# Designing a minibinder against an ATP phosphoribosyltransferase catalytic domain

The target is an ATP phosphoribosyltransferase catalytic domain-containing protein from unclassified Candidatus Saccharibacteria.

Target sequence: MLPFLIDENADIGFMGSDAYTEIEYTAEGLQTRFEPLGIKIGEMILAAKSGRVARYRRLLDDKQSLVSPMVATKYPVGSARFARERRYDISIKEMISVEAAVIGGECELMFDIRESGQTLKDNKLVIVARAGRVELGGICKDMNAWRMPFDEFKDCFGYNGGET

Starting 79-residue binder: MRRIVITLRRRVGDIEFEFNADDYRAVVLPPGDETVIVLFDPALELVFVITRRLSRELKKELIKAVAEFFRAVRRERRR

Backbone model:
């Protein structure tokens, strides 16, 4: 999908920087650029159950610790990068339902995007660390070359122009 | 299954988007020579735009609509 969209068929794609981080290696191999648009759509965070925050902050800051907490995430690249930059020793478990994994005790932490924080409050989850702004960006080879023949697009995706 | 609808109307022409977080739809409104197709890939969380030509004003409004759409999708996913 992504190589075909960027290289041959789309004038521009729009993507959150969180999702772009996950495919950055492939995108760079296609000489595709991510252009931040200055529009915040969330923040990447590491979170735990409310009674566990101080424990995990201390554990992550202790560079002599032999314990690697399990982090549930759908962002394996972004979380690994964050852990490397902070020198955190974590184990990453890739999954979609990260809040359930922490609430149910399968994982100690989750790494995910936070927009308003309401979901964290509703589930008694609290931020352990902040991993940075997520912003909307454009993905393209040339921001000034927004065009593609419409017939070619329809053929490539099997799209029939249906509206419902 | 959740449905999110964003309507975008602009001076150069009227462009109406209807986004469904599980399915996408394209709405093509041909005001003058401008045509916009918007698709959403939920697996990559990627919106892409196929267009022949956009005015600078329409590009700005499209970007705002896309940002609103991303915020809405993420709010509905409770993440």
């Amino acid at each position: 999908m992504l190589p075909f969209l960027i290289d041959e068929n789309a004038d521009i794609g729009f993507m959150g920087s969180d999702a772009y981080t996950e495919i950055e290696y492939t995108a760079e191999g296609l000489q595709t650029r991510f252009e931040p648009l200055g529009i915040k759509i969330g923040e990447m965070i590491l979170a735990a159950k409310s009674g566990r925050v101080a424990r995990y902050r201390r554990l992550l800051d202790d560079k002599q610790s032999l314990v690697s907490p399990m982090v549930a995430t759908k962002y394996p690249v972004g979380s690994a990068r964050f852990a490397r930059e902070r020198r955190y020793d974590i184990s990453i478990k890739e999954m979609i339902s990260v809040e359930a994994a922490v609430i149910g005790g399968e994982c100690e932490l989750m790494f995910d995007i936070r927009e308003s924080g309401q979901t964290l409050k509703d589930n008694k989850l609290v931020i352990v660390a902040r991993a940075g702004r997520v912003e909307l960006g454009g993905i393209c080879k040339d921001m000034n070359a927004w065009r593609m023949p419409f017939d070619e697009f329809k053929d490539c995706f099997g799209y029939n122009g249906g509206e419902t | 299954m959740r449905r999110i609808v964003i309507t975008l109307r602009r001076r150069v022409g009227d462009i109406e988007f209807e986004f469904n977080a599980d399915d996408y739809r394209a709405v093509v409104l041909p005001p003058g020579d401008e045509t916009v197709i918007v698709l959403f890939d939920p697996a990559l969380e990627l919106v892409f735009v196929i267009t022949r030509r956009l005015s600078r004003e329409l590009k700005k409004e499209l970007i705002k609509a896309v940002a609103e759409f991303f915020r809405a999708v993420r709010r509905e996913r409770r993440r």

The site centers on a target strand running from Asp11 to Gly16. The binder's fifth strand pairs with it through backbone hydrogen bonds, while the binder's helix covers target Phe14 and Leu136 and extends toward target Asp18. All structures and outcomes here are computed, and none is measured experimentally. Each round makes substitutions in the best binder so far, called the baseline.

Round 1. With A26W, I37F and R71E, predicted affinity falls, and the baseline stays. Binder Arg71 normally hydrogen-bonds to the backbone of target Lys40 and rests against target Ile41, whereas positions 26 and 37 make no lasting contact. Glutamate cannot donate that bond, a plausible cause, but the variant has no reliable pose to examine.

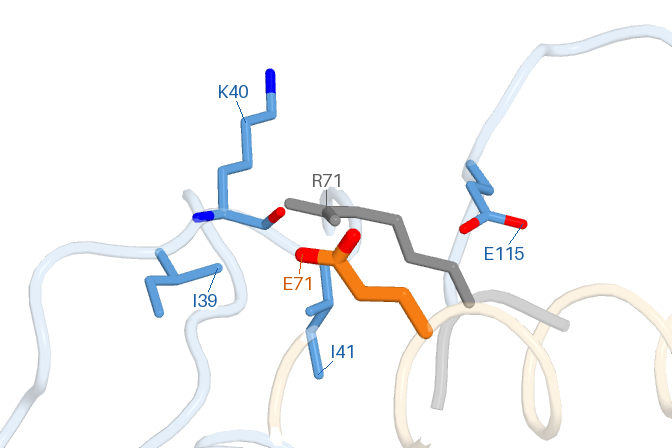
R71E is superimposed on the baseline pose near target Lys40, Ile41 and Glu115, with the old side chain gray, the new one orange and target residues blue. These views use one predicted model apiece and draw its polar contacts as dashes; the discussion ignores those that don't recur across predictions.

Round 2. Y24I and F48H give a better predicted binder, which becomes the baseline. Binder Phe48 lies against target Leu5; histidine keeps that contact, reaches target Ile6 and Ala10, and hydrogen-bonds to the Leu5 backbone. A ring with polar nitrogens may suit this spot, although Y24I, away from the interface, could also contribute.

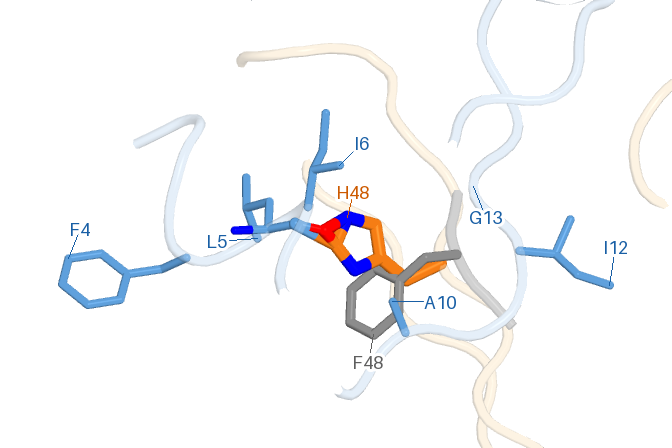
F48H appears beside target Leu5, Ile6 and Ala10, with the old binder superimposed on the new pose.

Round 3. H48N with R52Y is computed to be unfavorable and is dropped. Asparagine can still form hydrogen bonds but lacks the ring that binder His48 lays against the target, while binder Arg52 only grazes target Asp11. No dependable pose emerges, so the ring's importance remains a guess.

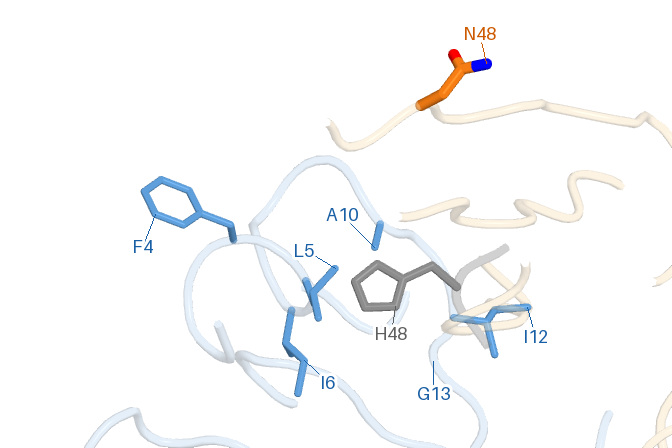
H48N is overlaid on the baseline pose beside target Leu5, Ile6 and Ala10.

Round 4. Under L46K, R52W and R74H, the modelled interface deteriorates sharply, and the variant is discarded. Lysine brings a charge to where binder Leu46 meets target Leu5, Gly13 and Met15. Histidine, short and mostly neutral, is a poor replacement for binder Arg74 in its salt bridge with target Asp18. Either could matter, but the variant's placement is uncertain.

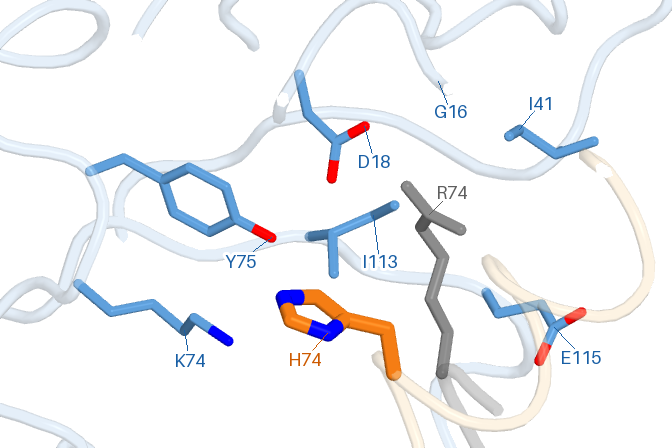
R74H is overlaid on the baseline pose near target Asp18 and Ile113.

Round 5. I63F and R78Q are expected to hurt, leaving the baseline unchanged. Binder Ile63 sits among target Phe14, Phe153 and Phe157, where another ring may not fit. Binder Arg78 forms a salt bridge with target Glu99, which neutral glutamine cannot do. Neither explanation can be checked, since the pose is unresolved.

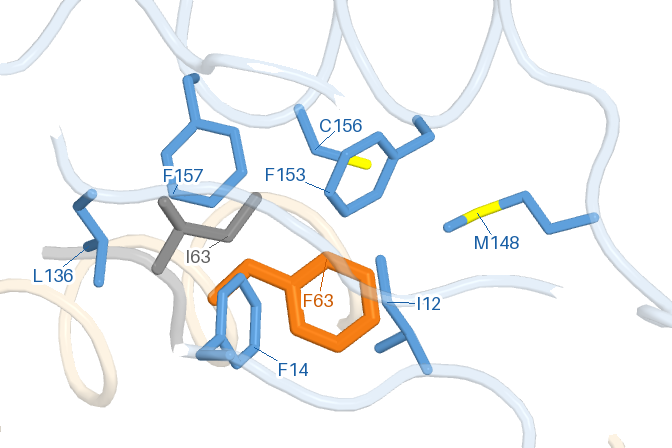
I63F is shown among target Phe14, Phe153 and Phe157.

Round 6. E45I with A67M makes a poorer predicted binder, without a trustworthy pose, and is set aside. Isoleucine removes binder Glu45's possible repulsion from target Asp18, but also its salt bridge with target Lys74. Methionine adds bulk where binder Ala67 brushes target Ile39, Ile41 and Leu136, and may crowd them.

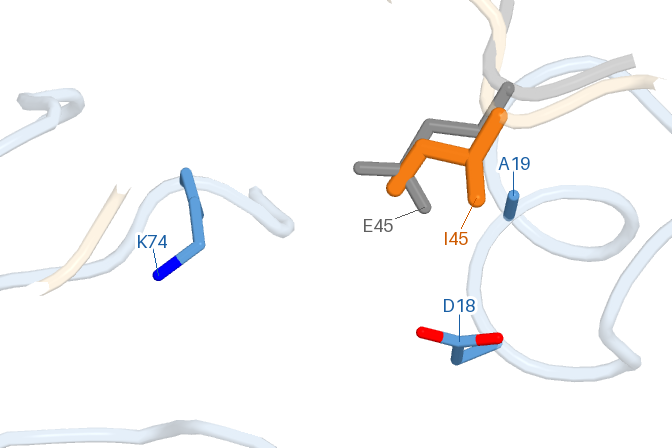
E45I is shown near target Asp18 and Lys74.

Round 7. Predicted affinity rises with L39R and K59I, and both are carried forward. Binder Lys59 touches target Met148 and Cys156 and pairs with target Glu152; isoleucine instead nestles against target Phe153 and Cys156. Nonpolar packing may be worth more here than the salt bridge, though L39R, which makes no lasting contact, is not tested separately. Binder His48 loses its hydrogen bond, suggesting that the bond is dispensable.

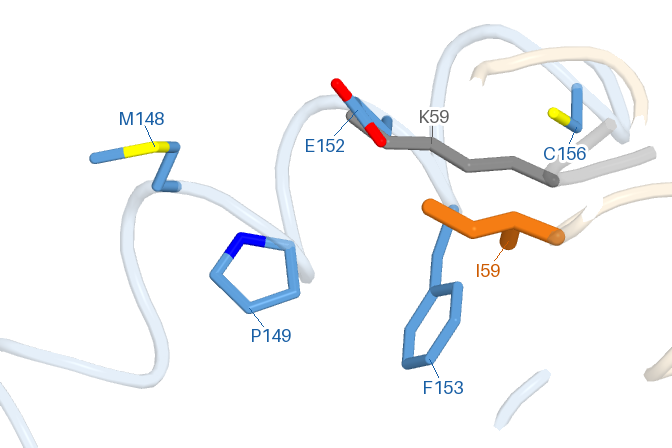
K59I is shown with target Glu152, Phe153 and Cys156.

Round 8. V47G, R77L and R79F are computed to be strongly unfavorable, and none is kept. Binder Val47 pairs its backbone with target Phe14 and leans on the ring. Glycine removes that side chain and tends to destabilize strands. Binder Arg77 also gives up the group that hydrogen-bonds to target Tyr75. With no credible pose, the causes cannot be separated.

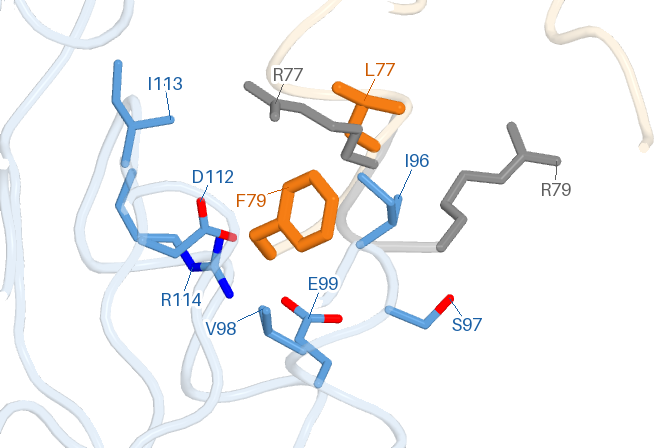
R79F and R77L are overlaid on the baseline pose near target Glu99, Asp112 and Arg114.

Round 9. F70L alone improves the modelled interface and enters the baseline. Binder Phe70 presses on target Phe14, Met15, Ile41 and Leu136, whereas leucine only skims target Gly16 and Leu136. Binder Leu44 gains a contact with target Ile23, but others disappear. The contacts do not explain the gain; perhaps the smaller side chain relieves crowding.

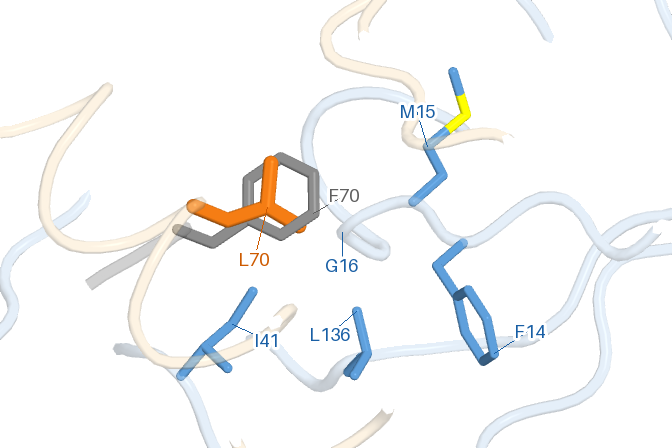
F70L is shown among target Phe14, Met15, Gly16, Ile41 and Leu136.

Round 10. Predicted affinity falls steeply with V47D, I59Y and R74F, so the baseline stands. Aspartate places a charge beside target Phe14, tyrosine adds bulk where binder Ile59 meets target Phe153 and Phe157, and phenylalanine cannot form the salt bridge to target Asp18. Each is a plausible liability, and the variant cannot be placed reliably.

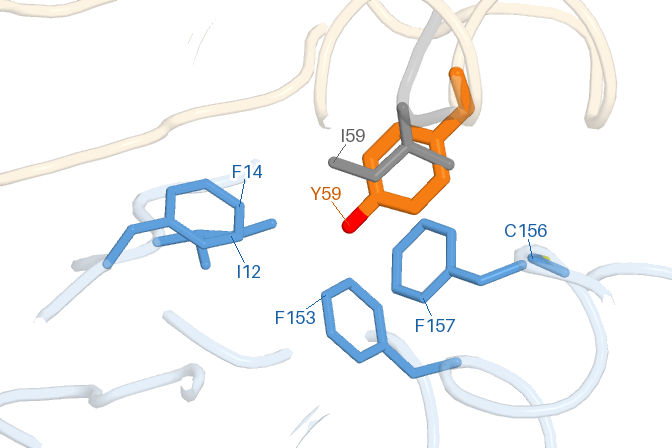
I59Y is overlaid on the baseline pose near target Phe153, Cys156 and Phe157.

Round 11. T51I is expected to hurt and is not retained. Binder Thr51 makes a backbone hydrogen bond with target Ala10, while isoleucine holds no lasting contact. Packing against target Ile23 and Phe157 is lost elsewhere. The larger, nonpolar side chain may disturb this binder loop.

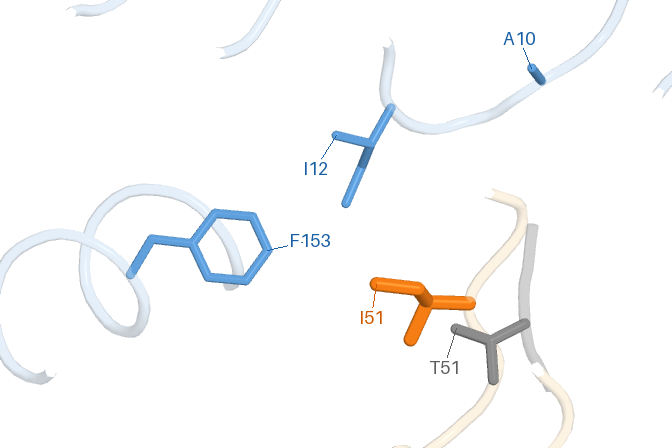
T51I is shown near target Ala10 and Ile12.

Round 12. I37P, H48Y and I63A produce a better predicted binder and a new baseline. Binder Ile63 touches target Phe14, Leu37, Ile39 and Phe157; alanine keeps only Phe14. The pose shifts, bringing binder Leu62 onto target Phe14, binder Ile59 onto target Ile12 and binder Leu44 onto target Met15. A smaller residue 63 may let the helix settle, but credit cannot be assigned among the three. Binder Tyr48 touches the target only lightly, and binder Pro37 has no lasting contact.

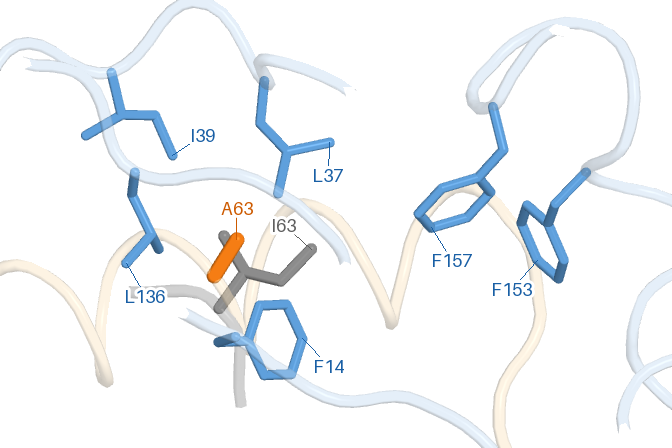
I63A is shown with target Phe14, Leu37, Ile39 and Phe157.

Round 13. L46A with A63N is a much poorer predicted binder and is abandoned. Binder Ala46 still reaches target Met15, but binder Asn63 only brushes target Phe14 and its nonpolar neighbors, likely a poor setting for an amide. As the pose moves, binder Val66 leaves target Leu136 and binder Arg71 loses its packing against target Glu115.

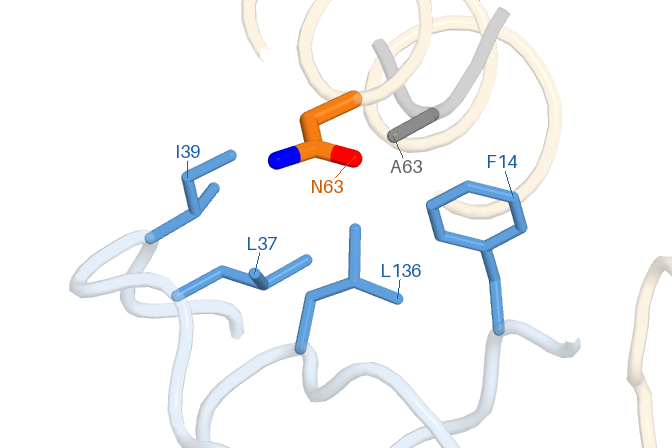
A63N is shown with target Phe14, Leu37, Ile39 and Leu136.

Round 14. The modelled interface deteriorates with L54F and R75N, and neither is adopted. Binder position 54 makes no lasting contact with either side chain. Binder Arg75 forms a salt bridge with target Glu115, which the shorter, neutral asparagine scarcely reaches. The lost charge pair is the likelier cause.

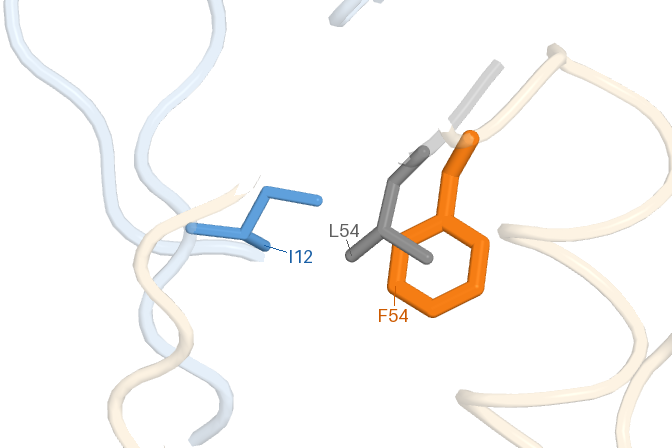
L54F is shown near target Ile12.

Round 15. V47S by itself lowers predicted affinity sharply and is rejected. Serine preserves the backbone hydrogen bond with target Phe14 but loses valine's packing on the ring. The pose shifts, and binder Leu44 leaves target Met15. Backbone pairing thus appears insufficient without a suitable side chain.

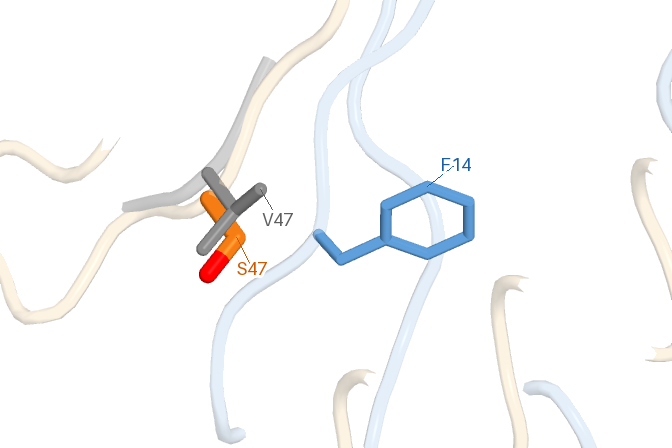
V47S is shown beside target Phe14.

Round 16. V47W and R74H are expected to hurt badly, so the baseline is unchanged. Binder Trp47 keeps the backbone bond to target Phe14 but, despite its size, does not pack on the ring. Binder His74 rests on target Ile113 in place of the salt bridge to target Asp18. New contacts with target Leu2, Cys156 and Phe157 in the shifted pose apparently do not compensate.

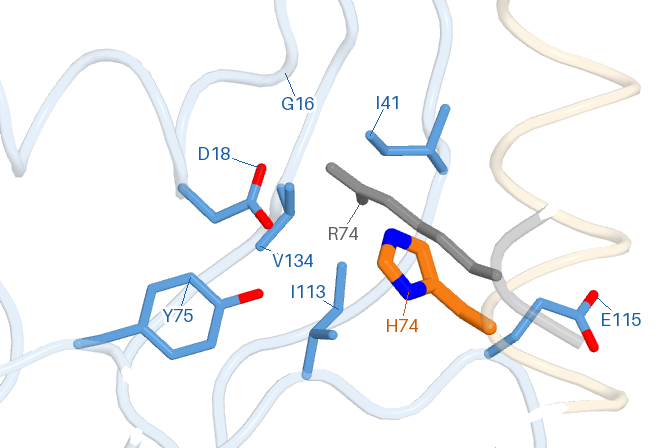
R74H is shown near target Asp18 and Ile113.

Round 17. T51I, now on the newer baseline, is again computed to be unfavorable and is dropped. Here binder Thr51 has no lasting contact, and isoleucine gains a backbone hydrogen bond to target Asp11, yet binder Ile59 loses target Ile12. Both tests of T51I cost binder Ile59 a contact, suggesting an indirect effect on the helix.

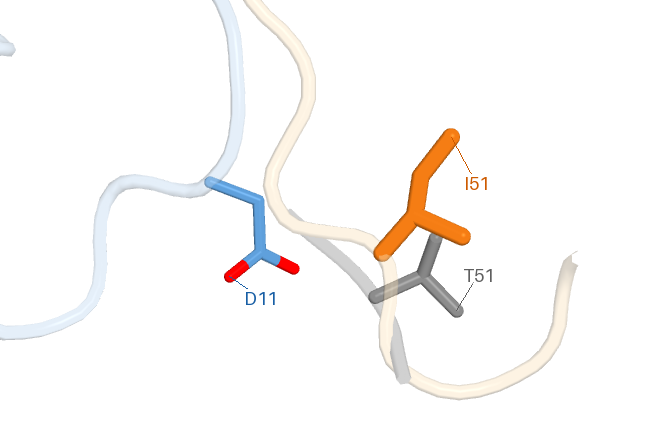
T51I is shown beside target Asp11.

Round 18. With V47L, E57M and A63G, predicted affinity drops greatly, and the baseline holds. Binder Leu47 retains the backbone bond to target Phe14 without the packing, binder Gly63 merely grazes that ring, and binder position 57 stays clear of the target. The shifted pose restores binder Glu45's salt bridge with target Lys74, to no net benefit. Valine's shape and alanine's methyl group may both matter.

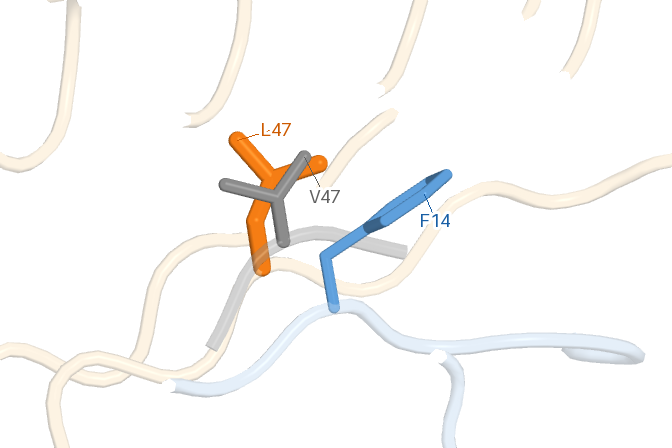
V47L is shown beside target Phe14.

The best design overall is that of round 12, carrying Y24I, I37P, L39R, H48Y, K59I, I63A and F70L. It is a far better predicted binder than the start, and its interface is modelled with confidence.

Final sequence: MRRIVITLRRRVGDIEFEFNADDIRAVVLPPGDETVPVRFDPALELVYVITRRLSRELIKELAKAVAEFLRAVRRERRR

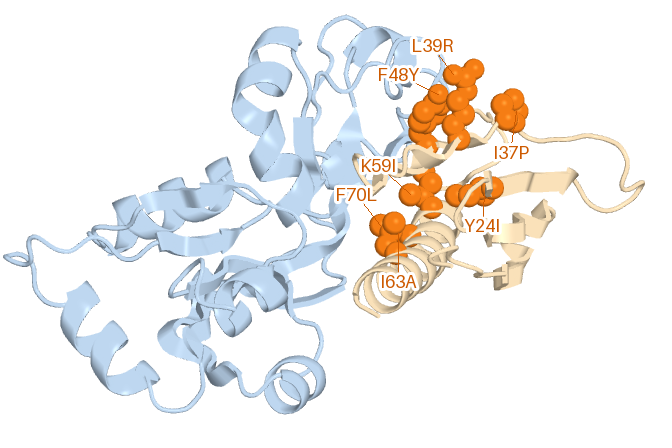
The final complex has the target in pale blue, the binder in pale orange and side chains that differ from the start as orange spheres.

The predictions favor a binder that pairs with the target strand and surrounds target Phe14 with modestly sized nonpolar side chains. Binder Val47 and Val49 supply backbone bonds to target Phe14 and Ile12, while binder Leu44 and Leu46 cover target Met15. Valine appears best suited to position 47: every variant replacing it fares far worse, although only serine is tested alone.

On the binder helix, Ile59, Leu62, Ala63 and Val66 enclose target Phe14, and leucine is preferred to phenylalanine at 70. Further along, the predictions favor arginines facing the target's acidic residues: binder Arg71 and Arg75 toward Glu115, Arg74 toward Asp18, and Arg78 toward Glu99 and Asp112.

The computed outcomes argue against isoleucine at binder position 51 and, less firmly because those substitutions come in combinations, against removing these arginines or placing phenylalanine, asparagine or glycine at 63.